Reading a nanobody interface one candidate at a time

A methionine sits on one of the target's helices, with tryptophans, glutamates and a loop phenylalanine as its companions in the site. The target is a STAS/SEC14 domain-containing protein from Methylococcaceae, and the binder is a nanobody. Every structure and binding change here is a computer prediction, not a laboratory observation.

Target sequence: MSAKIISTTDGIVTIKITGLFTYPDQLALQNATIDLIPQQGKISVLSIYEDFQGWSKDDRWEDVSFQEKSDPYIKKMAIVGEEKWRELALMSVGAGFRGFPVAYFQTAELDKAKAWLMSE

Starting nanobody: EVQLVESGGGLVQPGGSLRLSCTASGMISSSNRMGWYRQAPGNQRELAATIFSSGRAYYADSVKGRFTISRDKNTVYLQMNSLKPEDTAVYYCHLLDTGLYDQPALYWGQGTQVTVSS

Here is the predicted structure of the unmutated complex.
Amino acid sequence: MSAKIISTTDGIVTIKITGLFTYPDQLALQNATIDLIPQQGKISVLSIYEDFQGWSKDDRWEDVSFQEKSDPYIKKMAIVGEEKWRELALMSVGAGFRGFPVAYFQTAELDKAKAWLMSE
Amino acid sequence: EVQLVESGGGLVQPGGSLRLSCTASGMISSSNRMGWYRQAPGNQRELAATIFSSGRAYYADSVKGRFTISRDKNTVYLQMNSLKPEDTAVYYCHLLDTGLYDQPALYWGQGTQVTVSS
């Protein structure tokens, strides 16, 4: 399992993705997140890349049906990882069209990412 | 290697219209999205519109209702109506392919200038 929820406090769902991110990993995260929304209301998401190796090849990555369902309940999203993944990560998650702000922070900027998620 | 060829930019007065096109050639899987980012002088490149191979389209709030993206296989079109001076930018066609390689492959066009000025 290369992806898991490691915290759900303060309205922030914190996800750690280690190594290669697979489509089954995304499905598991999506299912776990939707279960939290009735309990927490609107949430923010913090995704932390650890030893990140990119995304697996999968014909299903372009299926946006789940994100259309969950997006109204997302306030902000921050991604923390190495600079080399910034452009691809932002484009892959659909920054600019998701209906909420998405920002990318370098690994050393974890505290800055958390502060950004708490801001208005 | 994928190549992206853009066309259709130019100079137009406020309230006018332009139509951009972009054709992708090369090895492209059925799992992809295409579209345009734009960059005004001194600003970061920002999304304008994107369309998935399924035909599902998404827009930045700043262009919603004025721009329409459409697609015929590997050619994407951006109809830009009711243009404003703040739409002045270089528009870059992009393709993101998630089905051909071990990780997503991102390609950019050379850019086409759109200038909205009286």

Numbering runs sequentially along each chain, not by an antibody scheme. The nanobody starts with its binding loops, CDR1 to CDR3, and part of its framework against the target's Met91 and surroundings. Each candidate mutates the parent, the best nanobody so far.

1. Problem: Is Asn32 to Lys, in CDR1, a predicted gain, loss or wash? Solution: A wash. Both residues only graze target Glu62, so the new positive charge finds no salt bridge. Nearby hydrogen bonds are reshuffled, and the parent stays.

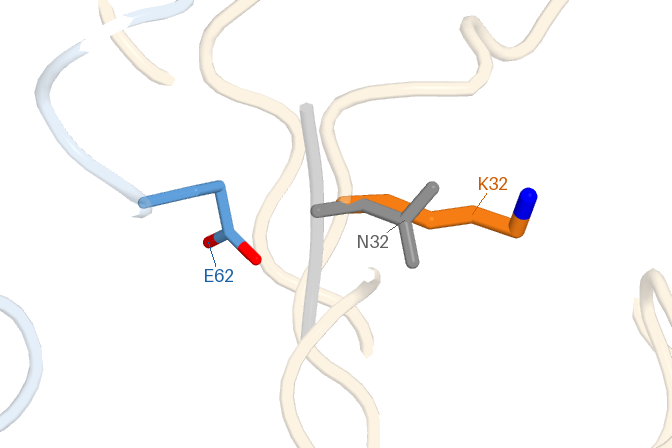
Asn32 to Lys beside Glu62, with the old side chain gray, the new one orange and the target blue. Dashes in these pictures mark polar contacts in a single prediction; the description keeps to bonds found in a majority of the models.

2. Problem: Is Thr98 to Ser, in CDR3, likely to make the binder stickier? Solution: No, predicted binding is about unchanged. Serine still rests on target Trp61 but loses threonine's packing and hydrogen bond with target Glu62, apparently at little cost. The parent stays.

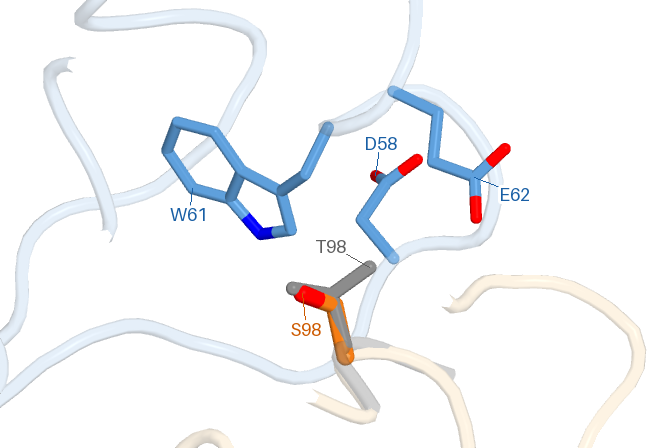
Thr98 to Ser with target Asp58, Trp61 and Glu62.

3. Problem: Do Asn32 to Ser, Thr50 to Asn in CDR2 and Asp102 to Val in CDR3 together outperform the parent? Solution: No, they are predicted to underperform and are dropped. Positions 32 and 50 keep their contacts, Val102 gains a backbone hydrogen bond to target Lys57, and binder Tyr58 leaves target Val64. These shifts offer no clear explanation.

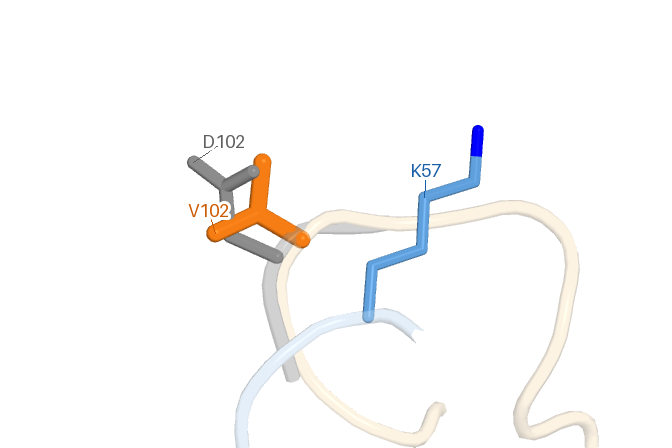
Asp102 to Val with target Lys57.

4. Problem: Could you say whether Phe52 to Arg, in CDR2, is likely to hurt the interaction? Solution: Yes, the prediction is far worse, and the parent stays. Phenylalanine lies against target Glu62, Val64 and Phe97, whereas with arginine the complex cannot be placed reliably. A charge probably suits this largely greasy patch poorly.

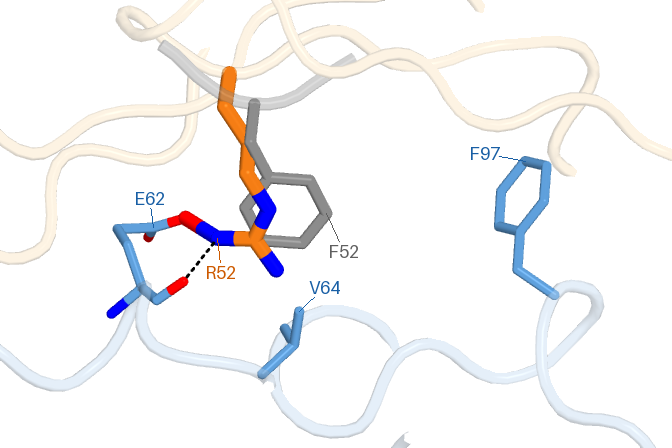
Phe52 to Arg with target Glu62, Val64 and Phe97.

5. Problem: Is the Thr98 to Trp candidate worse at binding than the parent? Solution: No, it is predicted to be better and becomes the parent. Tryptophan keeps threonine's contacts with target Trp61 and Glu62, hydrogen bond included, and also reaches Trp55 and Ser92. Its broad ring probably covers surface that threonine and serine leave open, outweighing binder Tyr58's lost contact with target Val64.

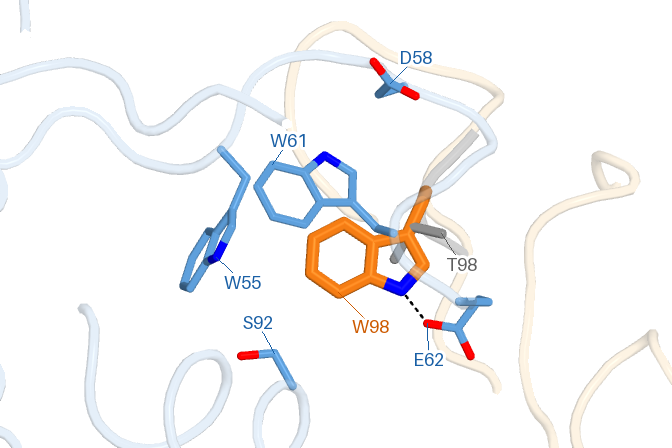
Thr98 to Trp with target Trp55, Trp61, Glu62 and Ser92.

6. Problem: A quick check on Leu96 to Phe, in CDR3: gain, loss or wash? Solution: A predicted gain, and the new parent. Leucine only skims the target helix, while phenylalanine settles onto its Met91 and Ser92, plausibly filling a gap. Binder Arg33 also trades its salt bridge with target Glu62 for packing against target Phe97.

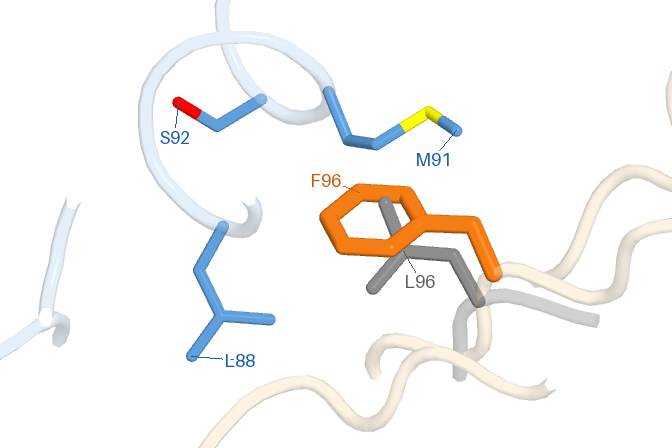
Leu96 to Phe with target Leu88, Met91 and Ser92.

7. Problem: Should Phe96 to Val make the binder stickier? Solution: No, it is predicted to be far less sticky. Valine loses the packing on target Met91 and Ser92, and binder Arg33 leaves target Phe97. Although hydrophobic, valine seems too short, so phenylalanine stays.

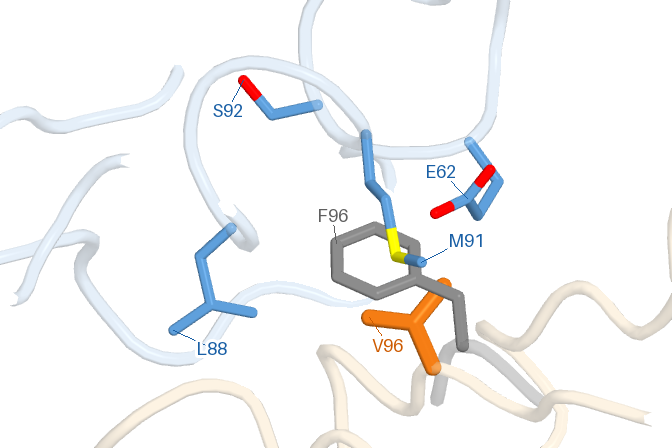
Phe96 to Val with target Glu62, Leu88, Met91 and Ser92.

8. Problem: Does combining Asn32 to Glu, Trp98 to Ser and Asp102 to Met outperform the parent? Solution: No, it falls far behind in the prediction and is discarded. No dependable binding arrangement emerges. Removing the tryptophan and placing an acid near target Glu62 could both contribute, but their effects cannot be separated.

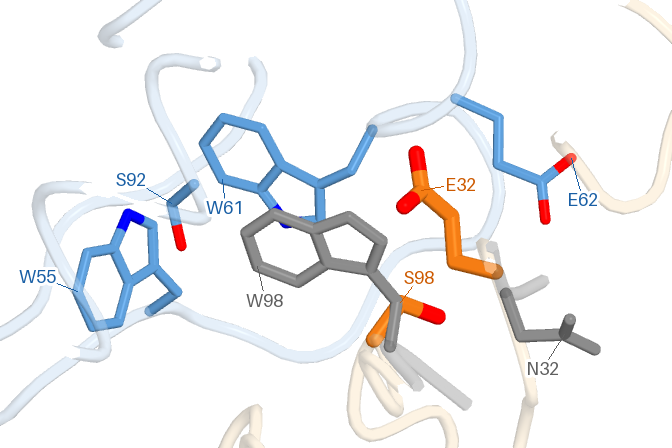
Trp98 to Ser and Asn32 to Glu with target Trp55, Trp61, Glu62 and Ser92.

9. Problem: Would you expect Phe96 to Lys to hurt the interaction? Solution: Yes, the predicted damage is large, and the parent stays. Lysine touches and hydrogen-bonds to target Ser92 but gives up Met91. A flexible, charged chain is probably a poor substitute for a ring against methionine.

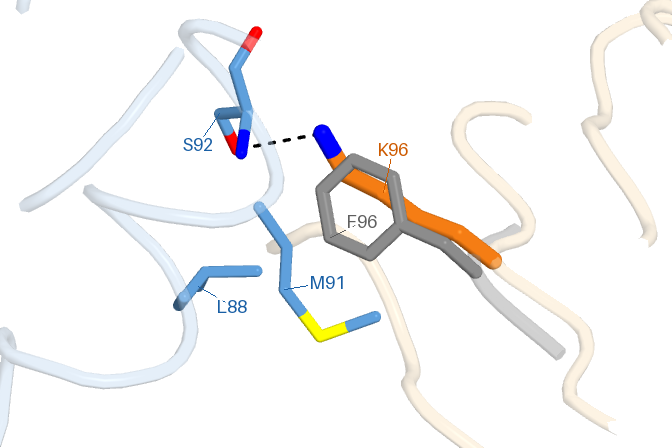
Phe96 to Lys with target Leu88, Met91 and Ser92.

10. Problem: Does Leu106 to Gly, in CDR3, bind worse than the parent? Solution: Yes, it is predicted to be worse and is dropped. Leucine leans on target Glu87 and Met91, while glycine merely brushes Leu88. Having no side chain probably costs contact with this helix and may loosen the loop.

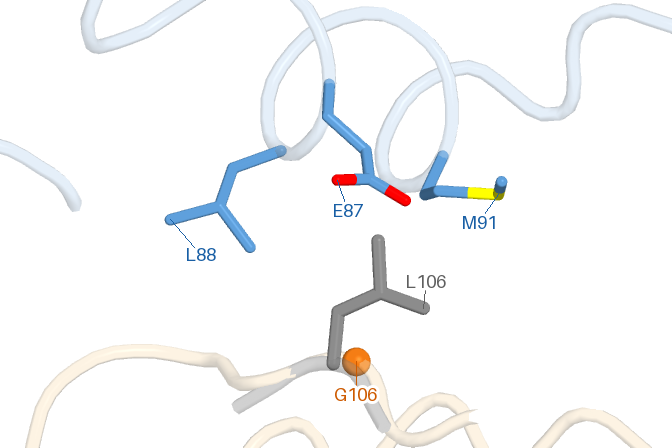
Leu106 to Gly with target Glu87, Leu88 and Met91.

11. Problem: Are Met34 to Arg in CDR1, Phe52 to Leu and Leu106 to Ser together a gain, loss or wash? Solution: A predicted gain, and all three enter the parent. Neither residue at 34 has a lasting target contact. Leu52 stays on target Glu62 and Val64 but loses Phe97. Ser106 gives up target Met91, keeps Glu87 and adds a hydrogen bond to it, a natural pairing of hydroxyl and acid. No single mutation can take the credit.

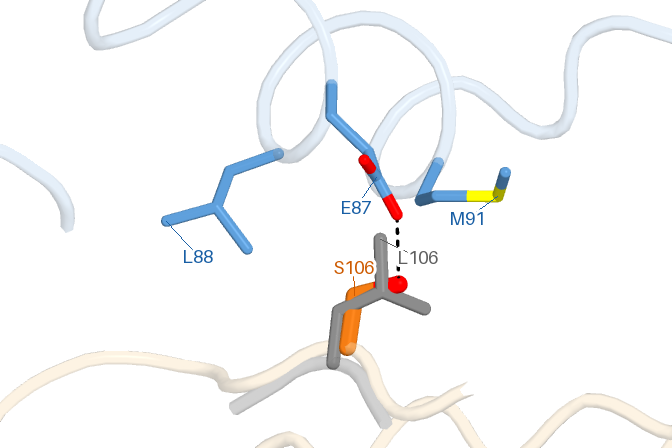
Leu106 to Ser with target Glu87, Leu88 and Met91.

12. Problem: Is Arg33 to Lys, in CDR1, likely to make the binder stickier? Solution: No, likely less sticky, so arginine stays. Lysine preserves the charge and the hydrogen bond to target Met91's backbone but loses target Phe97. Arginine's flat tip probably lies better against that ring.

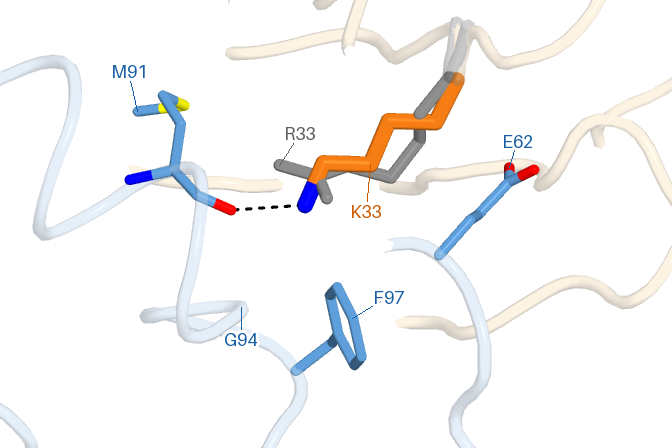
Arg33 to Lys with target Glu62, Met91 and Phe97.

13. Problem: Do Asn32 to Thr, Arg33 to Ser and Tyr101 to Pro in CDR3 outperform the parent? Solution: No, they are predicted to underperform and are dropped. Positions 32 and 101 remain marginal, while Ser33 loses both target Met91 and Phe97. That fits the lysine result, though the other mutations may contribute.

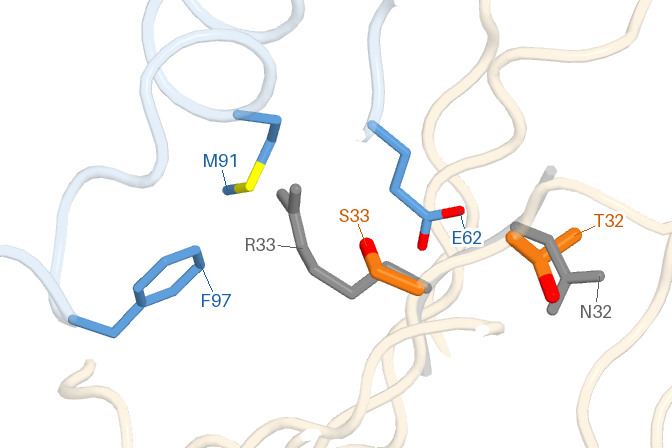
Arg33 to Ser and Asn32 to Thr with target Glu62, Met91 and Phe97.

14. Problem: Can you tell whether Asp102 to Gly is likely to hurt the interaction? Solution: No, it probably stays the same, and the parent is kept. Aspartate only grazes target Trp55 and Lys57, so glycine has little to lose. Binder Gly99's backbone hydrogen bond to target Lys57 disappears without evident cost.

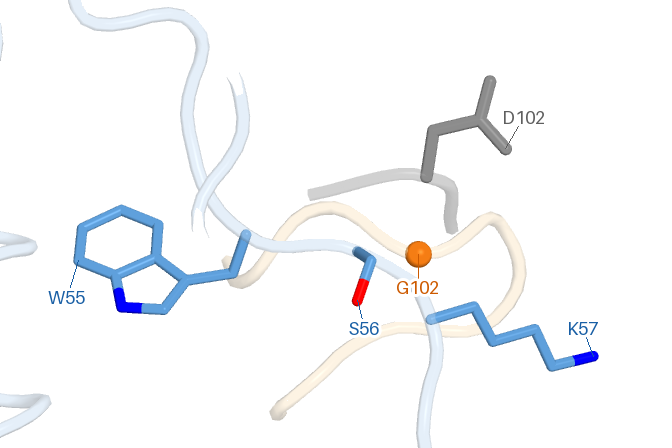
Asp102 to Gly with target Trp55, Ser56 and Lys57.

15. Problem: Is a candidate with Arg56 to Lys in CDR2, Phe96 to Trp and Trp98 to Phe worse at binding? Solution: Yes, far worse by prediction, and it is discarded. Lys56 loses arginine's salt bridge with target Glu68, and Phe98 misses target Trp55 and Ser92, although Trp96 adds target Leu88. Similar chemistry evidently need not preserve fit, but the culprit is unresolved.

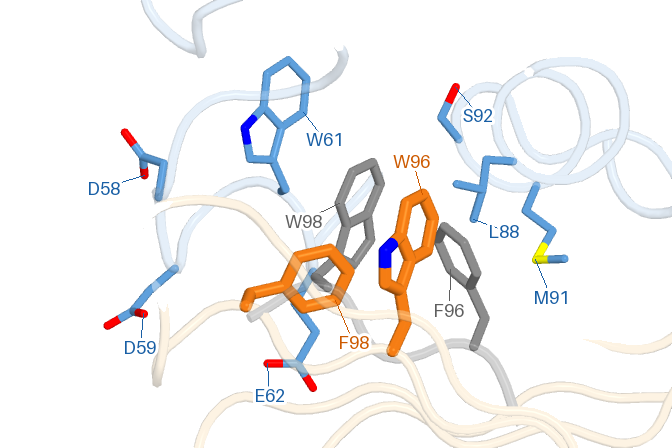
Trp98 to Phe and Phe96 to Trp with target Trp61, Glu62, Leu88, Met91 and Ser92.

16. Problem: Gain, loss or wash for Phe96 to Leu, Tyr101 to His and Asp102 to Thr? Solution: A large predicted loss, so the parent stays. Leu96 touches target Met91 but not Ser92, binder Ser106 leaves target Glu87, and positions 101 and 102 remain peripheral. The earlier leucine comparison makes the missing ring a likely contributor.

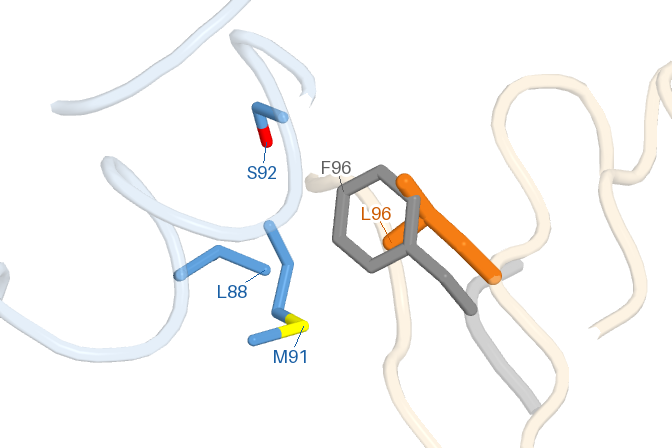
Phe96 to Leu with target Leu88, Met91 and Ser92.

17. Problem: Might Ala105 to Arg, in CDR3, make the binder stickier? Solution: No, predicted binding is about unchanged. Alanine hardly reaches target Leu88, and arginine finds no steady partner. Binder Arg33 regains its salt bridge with target Glu62 without apparent benefit, and the parent stays.

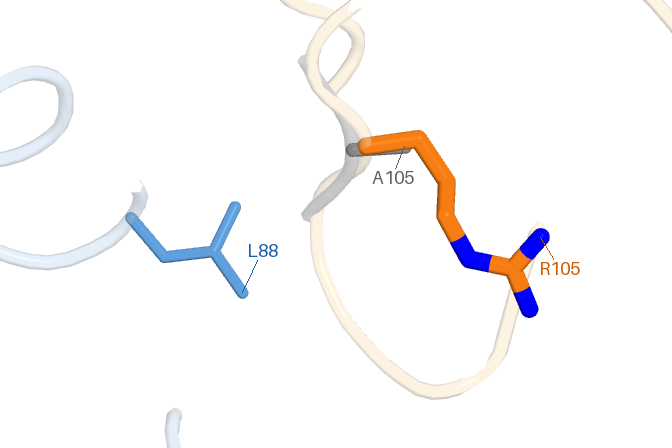
Ala105 to Arg with target Leu88.

18. Problem: Do Ser53 to Thr in CDR2, with Phe96 to Ala and Leu100 to Gly in CDR3, outperform the parent? Solution: No, they are predicted to do far worse and are dropped. Thr53 loses serine's hydrogen bonds to target Glu62, Ala96 falls short of the target, and position 100 stays marginal. The missing ring is again a suspect, though not isolated here.

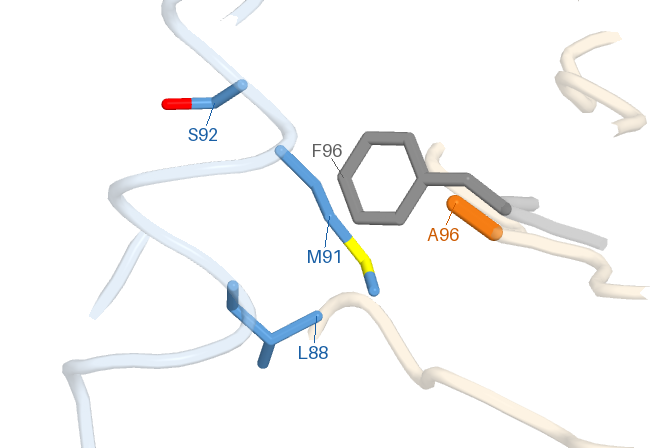
Phe96 to Ala with target Leu88, Met91 and Ser92.

19. Problem: Would you say Tyr101 to Glu is likely to hurt the interaction? Solution: No, it probably stays the same, and so does the parent. Both residues scarcely meet target Lys57. Target Glu62 exchanges its bonds with binder Ser53 for bonds with binder Arg33 and Trp98, apparently an even trade.

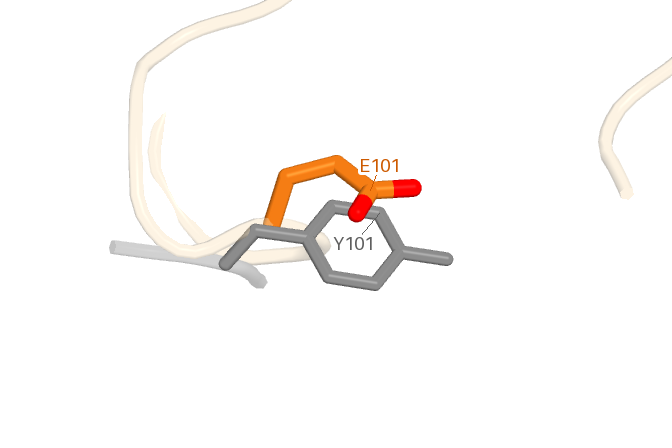
Tyr101 to Glu, with no target residue close enough to draw.

The best design is candidate 11, carrying Met34 to Arg, Phe52 to Leu, Leu96 to Phe, Thr98 to Trp and Leu106 to Ser. It is predicted to bind far better than the start, with a confidently modelled interface.

Final nanobody: EVQLVESGGGLVQPGGSLRLSCTASGMISSSNRRGWYRQAPGNQRELAATILSSGRAYYADSVKGRFTISRDKNTVYLQMNSLKPEDTAVYYCHLFDWGLYDQPASYWGQGTQVTVSS

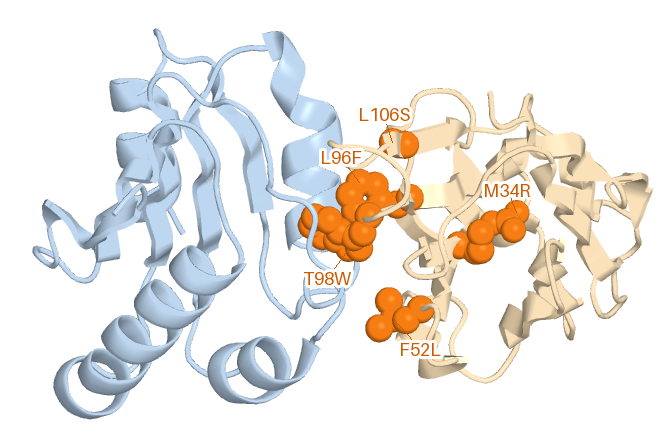
The final complex, with the target pale blue, the binder pale orange and side chains that differ from the start as orange spheres.

For this target, the predictions favor two aromatic anchors in CDR3: Phe96 against target Met91 and Ser92, and Trp98 across target Trp55, Trp61, Glu62 and Ser92. They also favor Arg33, which reaches both target Met91's backbone and target Phe97. A hydrophobic residue at binder position 52 suits target Val64, and position 106 appears to need a side chain that meets target Glu87, as serine does in the best combination. Binder Arg56 and Tyr58 bond to target Glu68, and framework Tyr37, Leu47 and Trp108 supply packing, though none is tested alone.

The predictions disfavor smaller or charged residues at binder position 96, arginine at 52, lysine at 33 and glycine at 106. Single mutations at the fringe positions 32, 101, 102 and 105 make little computed difference, so close fit at the center appears to matter more than added charge at the edge.